Biochemist: What surface of the target does this nanobody cover? The target is the bacterial addiction module toxin RelE, and these are the starting sequences.

Target: MKVIVRAKAKDDIDDLFAWIAKDNSTVAIKMVVNVHAHINRLETDGLAHMGHAGTVAGTLELVVYPYIIVYKVYERREIVIISVVHGARNR

Nanobody: QVQLQESGGGLVQAGGSLRLSCAASGRISRLPLMGWFRQAPGKEREFVAAVYGSRGSTYYADSVKGRFTISRDNAKNTVFLQMNSLKPEDTAVYYCAGIYWEDEDDDYRTDLYWGKGTQVTVSS

Co-folded model of the target and the binder:
């Protein structure tokens, strides 16, 4: 399984790091590693569809509280990470 | 593929020092994060220290600030953790972690790599 990260998703990860690091750089590092760990799990056999159906048709969402990884699975060989966004307010 | 190899672990008395190293090898273009995590028996893996970003800024867990120093040798793709004033609670398996990024047209590839770990035991 091949994982591709769109430029927006990479920018989102940079942005969440910068935002969190203003208050707590340890938490910022841990979040970046945790996001990457969840992306890496999507490469594991049988785990590409472990996210919930996304709000945009054809997308999946994997929660890494308080963030959401928005991705799409293209045939069983490729996963595209579209964005990493802050989750809903009551999270 | 990237491979991470830790070394420098061992047994040391409280108050002592150890220096860990982690060498990255394989197909390496960029490793924007290299760092250390540790795991004591029955506990979750916790962050210790990292070098992150294009400027190579360093970050530390509160529990190790002032005692541990992380540094990076970019020429050898190696990161070091100098651990001073060691305490029994620093006893753990220390894992090296690396985040890899590579340009692919207008997009990117990324992976997270972990080393196999090196045991650090601090006796009282």
């Amino acid at each position: 399984m091949k994982v591709i990260v769109r430029a927006k998703a990479k920018d989102d990860i940079d942005d969440l790091f910068a935002w969190i690091a203003k208050d707590n750089s340890t938490v910022a590092i841990k979040m970046v590693v945790n996001v990457h760990a969840h992306i890496n799990r999507l490469e594991t056999d049988g785990l590409a569809h472990m996210g919930h159906a996304g709000t945009v048709a054809g997308t999946l969402e994997l929660v890494v509280y308080p963030y959401i990884i928005v991705y799409k699975v293209y045939e069983r060989r490729e996963i595209v990470i579209i964005s990493v966004v802050h989750g809903a307010r009551n999270r | 593929q990237v491979q991470l190899q830790e070394s420098g672990g061992g047994l040391v008395q409280a108050g002592g020092s150890l220096r860990l190293s982690c060498a990255a090898s394989g197909r390496i273009s960029r490793l924007p994060l290299m760092g250390w995590f540790r795991q004591a028996p029955g506990k979750e893996r916790e962050f210790v220290a990292a070098v992150y970003g294009s400027r190579g800024s360093t970050y530390y867990a509160d529990s190790v600030k002032g005692r541990f120093t992380i540094s990076r040798d970019n020429a050898k793709n190696t990161v070091f953790l100098q651990m001073n004033s060691l305490k029994p609670e620093d006893t753990a398996v220390y894992y090296c972690a690396g985040i890899y990024w590579e340009d692919e047209d207008d997009d990117y590839r990324t992976d997270l790599y972990w080393g196999k770990g090196t045991q650090v035991t601090v006796s009282s």

Structural biologist: It covers a mostly helical face and the neighbouring N-terminal strand. The nanobody's CDR2 lies by target F17 and I29, its framework meets T26, I29, K30 and V33, and CDR3 stretches from H36 to the strand around V5. Numbering is sequential along each chain, not an antibody scheme. All structures and binding effects here are computed predictions, not laboratory measurements.

Biochemist: What does Y52W do in the nanobody's CDR2?

Structural biologist: Predicted affinity decreases. Tryptophan meets the same target residues as tyrosine, F17, I29 and V32, while the binder's W101 loses target I13. The larger ring may fit less comfortably, but the contacts give no clear cause.

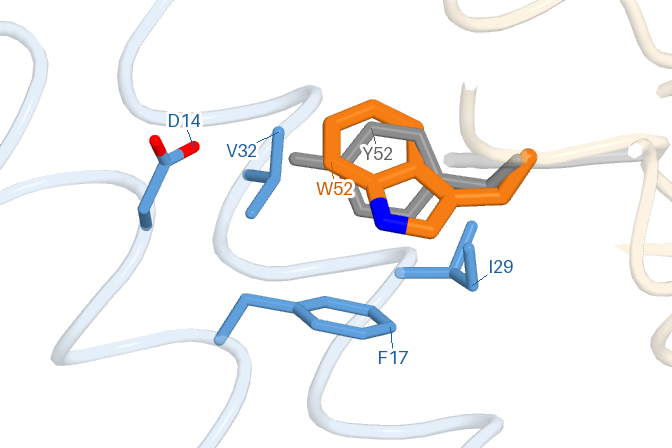
Y52W beside target D14, F17, I29 and V32, with the old side chain gray, the new one orange and target residues blue. Here and below, any dashes link polar atoms that lie close in one sampled model; a bond that most other predictions lack is treated as absent in the text.

Biochemist: What about D111H, in CDR3?

Structural biologist: The modelled interaction gets stronger. Aspartate sits near target E43, another negative charge, whereas histidine only brushes N40 and E43, so relief of repulsion probably contributes. The binder's E104 and R109 also reach target I4, and D107 gains a hydrogen bond to the backbone of A7. D111H enters the working design.

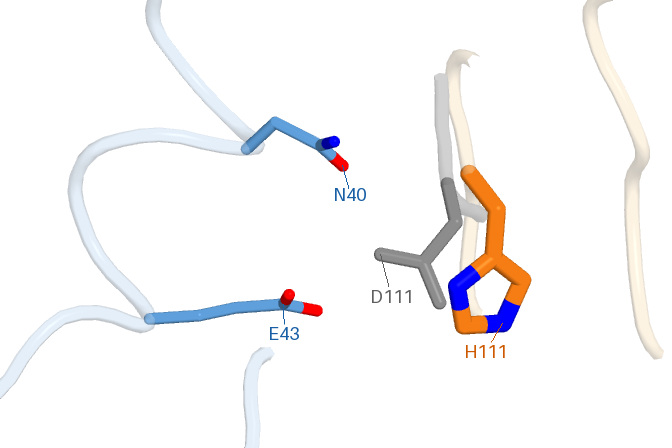
D111H with target N40 and E43.

Biochemist: And D106G, in the same loop?

Structural biologist: Predicted affinity is essentially unchanged. Either residue only grazes target A7, so this side chain seems to contribute little. A hydrogen bond appears between binder Y52 and target D14 without a net benefit, and D106 stays.

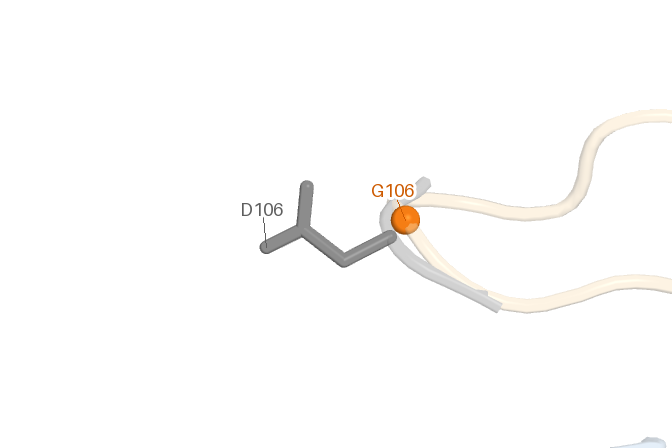
D106G, with no target residue close enough to be drawn.

Biochemist: How does W101V in CDR3 fare?

Structural biologist: It gives a predicted loss. Tryptophan spans target V5, K10, I13 and H36, while valine, presumably too short, keeps no lasting contact. The binder's E104 also loses its salt bridge to target K2.

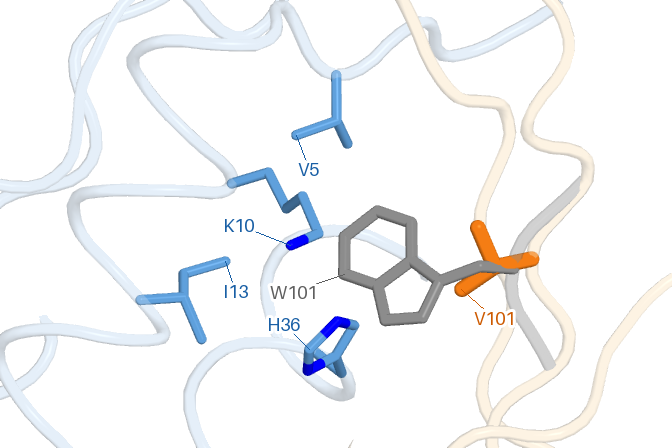
W101V with target V5, K10, I13 and H36.

Biochemist: Back at binder position 111, what happens with H111L?

Structural biologist: The modelled interaction weakens. Leucine, like histidine, only skims target N40 and E43, and binder W101 slips away from V5, I13 and H36. Leucine carries no negative charge either, so avoiding repulsion cannot be the whole explanation. A polar side chain may suit these polar neighbours better.

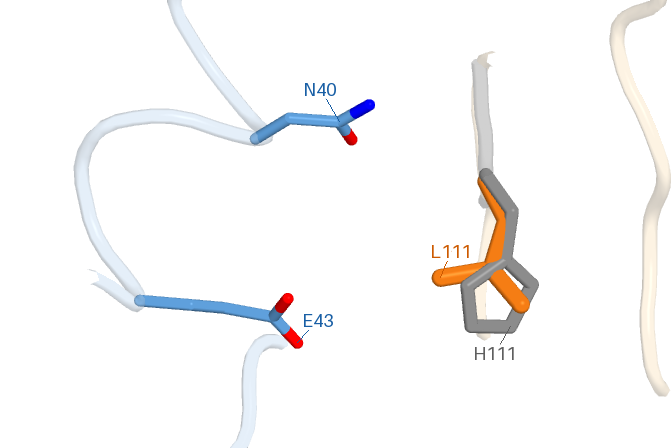
H111L with target N40 and E43.

Biochemist: What comes of L112F, next door?

Structural biologist: A large predicted loss. Leucine rests against target V33, H36 and A37, and a backbone hydrogen bond links it to N40. Phenylalanine touches all of these but lacks that bond. The rigid ring may displace the backbone from its preferred position against the helix.

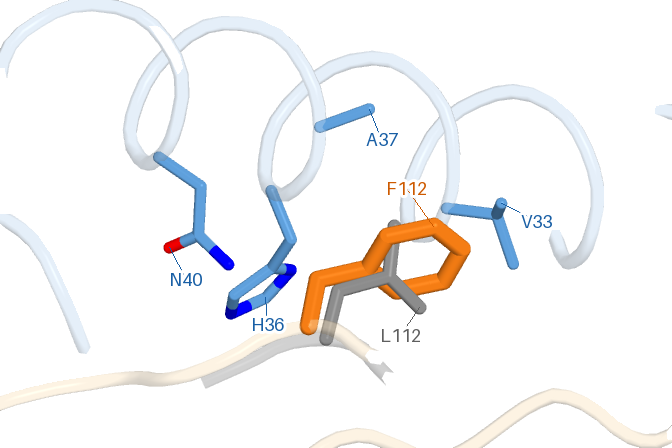
L112F with target V33, H36, A37 and N40.

Biochemist: And I99S, near the start of CDR3?

Structural biologist: Predicted affinity falls. Isoleucine covers target V33 and H36, whereas the small, polar serine hardly reaches H36. Binder T110 also stops nestling against H36, and L112 loses V33, suggesting that the isoleucine supports a shared hydrophobic cluster.

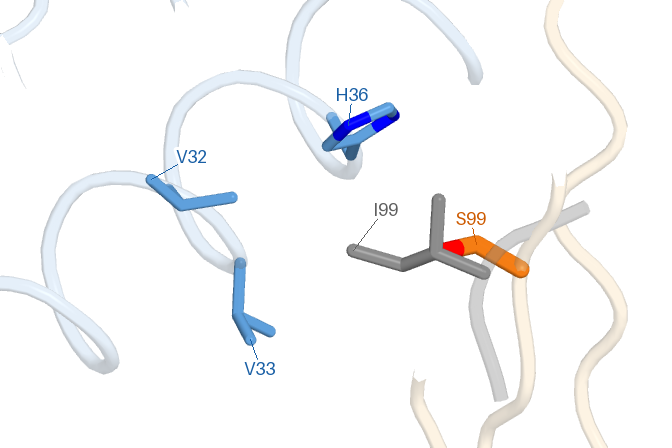
I99S with target V32, V33 and H36.

Biochemist: What does E104Q do, further along CDR3?

Structural biologist: The modelled interaction holds about steady. Glutamine gives up the salt bridge to target K2 but still leans on I4. The charge pair seems to be worth little, as is common where water competes for both partners. The working design keeps E104.

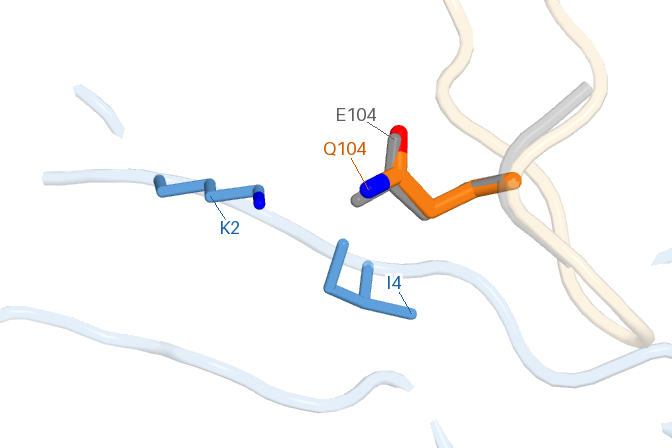
E104Q with target K2 and I4.

Biochemist: In CDR2, how does Y59G turn out?

Structural biologist: As a predicted loss. Tyrosine lies against target F17, S25 and I29. Glycine has no side chain to reach F17 and makes only faint contact with S25, T26 and I29, probably leaving hydrophobic surface uncovered.

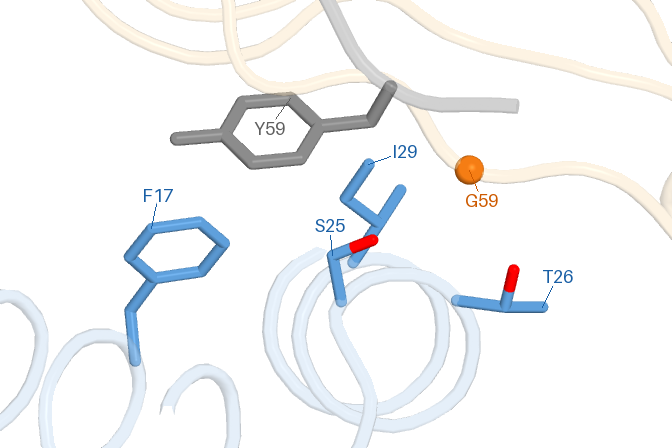
Y59G with target F17, S25, T26 and I29.

Biochemist: And Y59K?

Structural biologist: Predicted affinity drops sharply. The variant cannot be placed reliably on the target, so its contacts are unknown. A flexible, charged side chain is plausibly a poor substitute for a ring beside target F17 and I29.

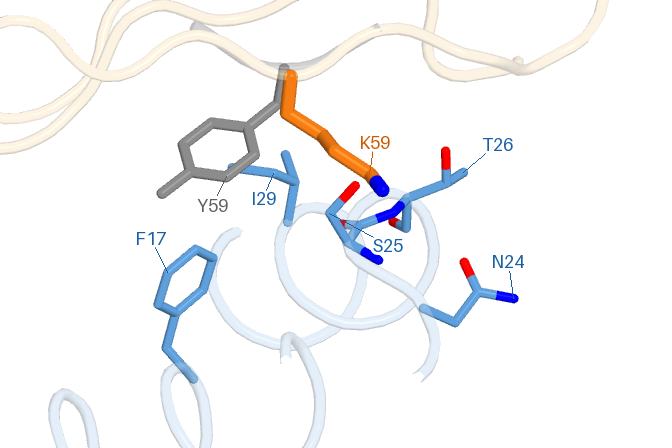
Y59K laid onto the earlier design's pose, with target F17, N24, S25, T26 and I29.

Biochemist: What about Y52I, also in CDR2?

Structural biologist: The modelled interaction gets much weaker. Isoleucine retains target F17 and I29 but misses V32. Elsewhere, binder L33 loses I29, E104 loses I4 and L112 loses V33. Hydrophobicity alone seems insufficient here, and the shape of the tyrosine may matter.

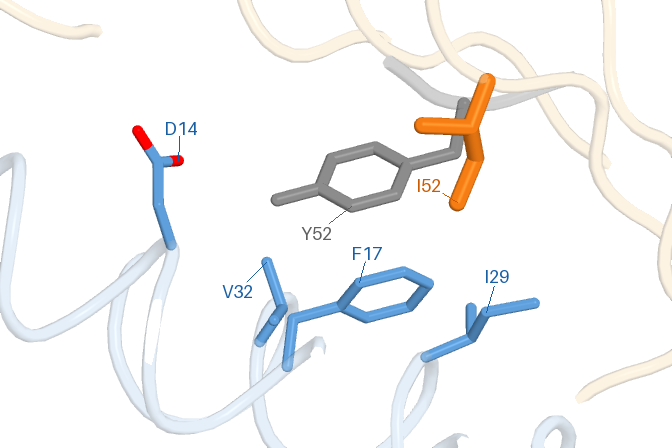
Y52I with target D14, F17, I29 and V32.

Biochemist: What is the effect of D107Y in CDR3?

Structural biologist: Predicted affinity decreases steeply. Aspartate contacts target I4 and R6 and hydrogen-bonds to the backbone of A7, while tyrosine keeps only I4. Binder E104 loses K2 and I4, and R109 loses I4 too. The small acidic residue, well suited to a neighbouring arginine, probably holds this stretch against the strand.

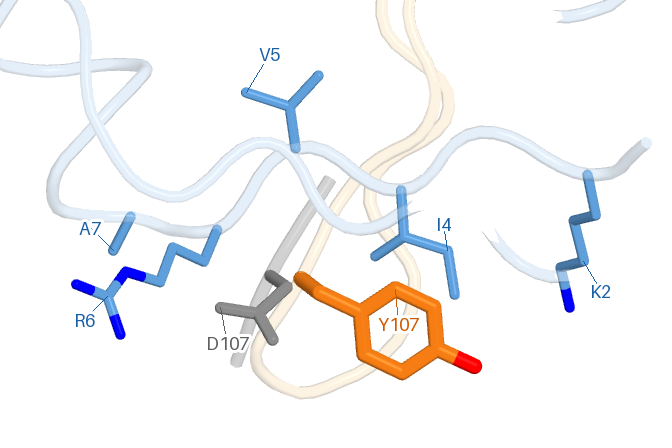
D107Y with target K2, I4, V5, R6 and A7.

Biochemist: How about Y59W?

Structural biologist: That brings a large predicted loss. Tryptophan keeps target F17, S25 and I29 and adds A21, and binder Y52 bonds to D14. However, W101 loses I13, E104 loses I4, and D107 loses its bond to A7. The extra bulk may shift the nanobody at the expense of CDR3.

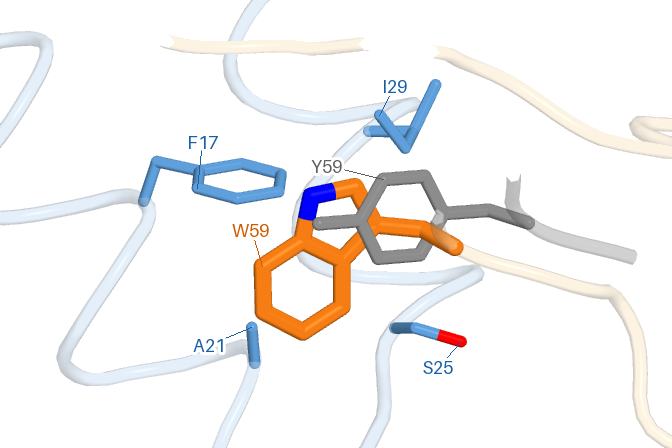
Y59W with target F17, A21, S25 and I29.

Biochemist: And A50W, at the start of CDR2?

Structural biologist: The modelled interaction weakens greatly. Alanine sits directly against target I29, and with tryptophan there is no dependable binding arrangement to inspect. Most likely the space that holds a methyl group cannot take an indole ring.

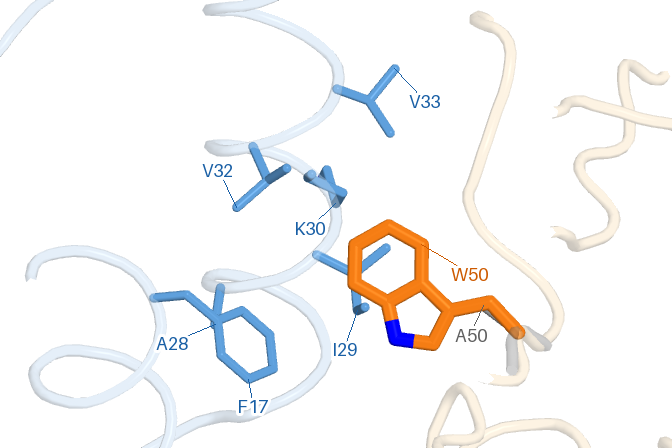
A50W laid onto the earlier design's pose, with target F17, A28, I29, K30, V32 and V33.

Biochemist: What does W101T give?

Structural biologist: A decrease in predicted affinity. Like valine, threonine fails to keep the tryptophan's contacts with target V5, K10, I13 and H36. Binder E104 and R109 also let go of I4. Polar and nonpolar replacements both falling short points to size as the issue.

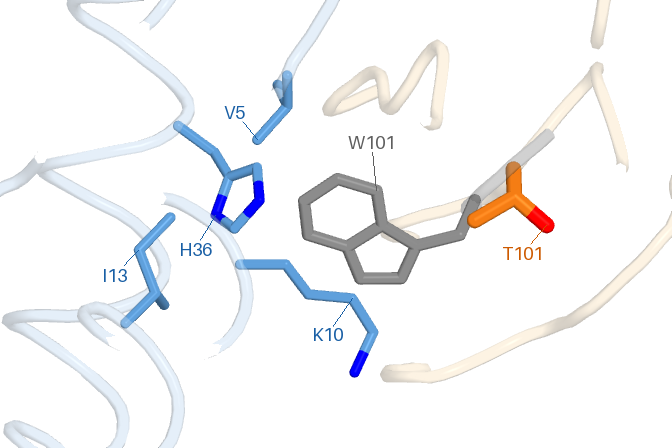
W101T with target V5, K10, I13 and H36.

Biochemist: And Y52V?

Structural biologist: Predicted affinity goes down. Valine keeps target F17 but reaches neither I29 nor V32. Tyrosine seems to fit better than either branched residue or tryptophan, though these local contacts do not explain why isoleucine costs more than valine.

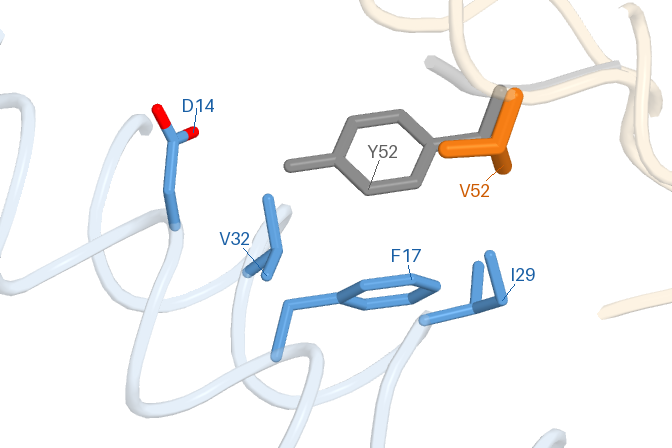
Y52V with target D14, F17, I29 and V32.

Biochemist: In CDR1, what happens with P32K?

Structural biologist: There is a predicted gain. Proline has no persistent contact, whereas lysine forms a salt bridge with target D14 and lies against H36. Binder Y52 now hydrogen-bonds to D14, H111 does so to E43, and I99 reaches V32. W101 gives up V5, I13 and H36, keeping K10, so the new contacts apparently outweigh those lost. P32K joins D111H in the working design.

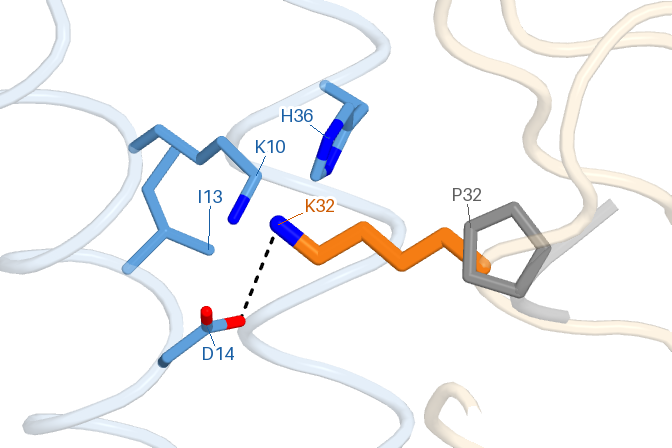
P32K with target K10, I13, D14 and H36.

Biochemist: How does Y59F compare with that design?

Structural biologist: Predicted affinity stays about level. Phenylalanine preserves the contacts with target F17, S25 and I29, although binder I99 loses V32. Given glycine, lysine and tryptophan at this position, a ring of this size seems to matter and the hydroxyl does not. Y59 stays.

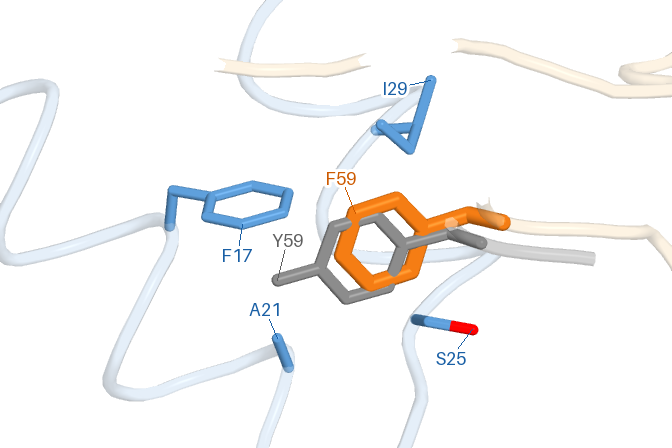
Y59F with target F17, A21, S25 and I29.

Biochemist: What about T110A, in CDR3?

Structural biologist: The modelled interaction becomes far weaker. Threonine both presses against target H36 and hydrogen-bonds to it, while alanine only grazes H36 and N40. Binder E104 and R109 lose I4 as well. Threonine probably anchors the loop, though this edit cannot separate the role of its hydroxyl from that of its shape.

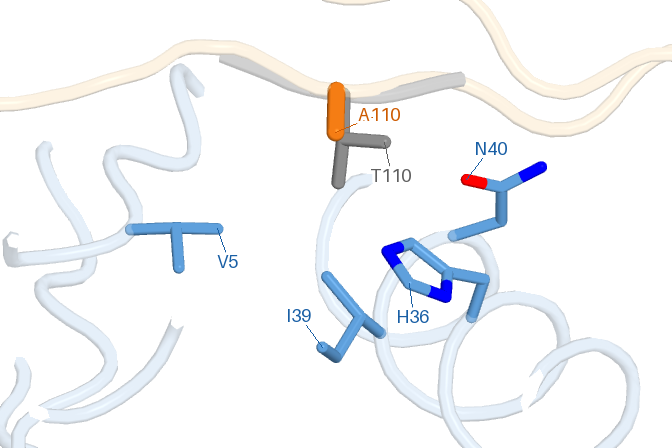
T110A with target V5, H36, I39 and N40.

Biochemist: Which design is best overall?

Structural biologist: The one carrying P32K/D111H. It shows a large predicted gain over the starting nanobody, and its interface is modelled with confidence.

Final nanobody: QVQLQESGGGLVQAGGSLRLSCAASGRISRLKLMGWFRQAPGKEREFVAAVYGSRGSTYYADSVKGRFTISRDNAKNTVFLQMNSLKPEDTAVYYCAGIYWEDEDDDYRTHLYWGKGTQVTVSS

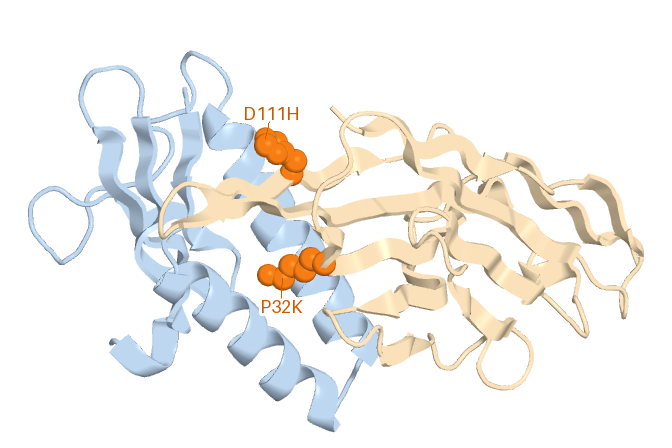
The whole final complex, with the target pale blue, the binder pale orange and the side chains that differ from the start as orange spheres.

Biochemist: So what does this target want from a binder?

Structural biologist: The predictions favor closely fitted side chains over the hydrophobic patch of target F17, I29, V32 and V33. On the binder, that means tyrosine at 52, tyrosine or phenylalanine at 59, a small residue at 50, isoleucine at 99 and leucine at 112. Tryptophan is preferred to short side chains at 101, though that comparison predates K32. Binder L33, F37, F47 and W114 also cover the patch, and Y108 pairs with the backbone of target V5, but their importance is untested.

Around the patch, the predictions favor matched polar partners: binder K32 for target D14, H111 for E43, T110 for H36, and D107 beside R6 and the backbone of A7. The side chain at 106 and the charge at 104 appear to matter little. They disfavor an acid or a leucine facing E43, lysine at 59, trimming the side chains at 52, 99, 101 or 110, removing the ring at 59, and adding bulk at 50, 52, 59, 107 or 112, even when the larger residue touches more of the target.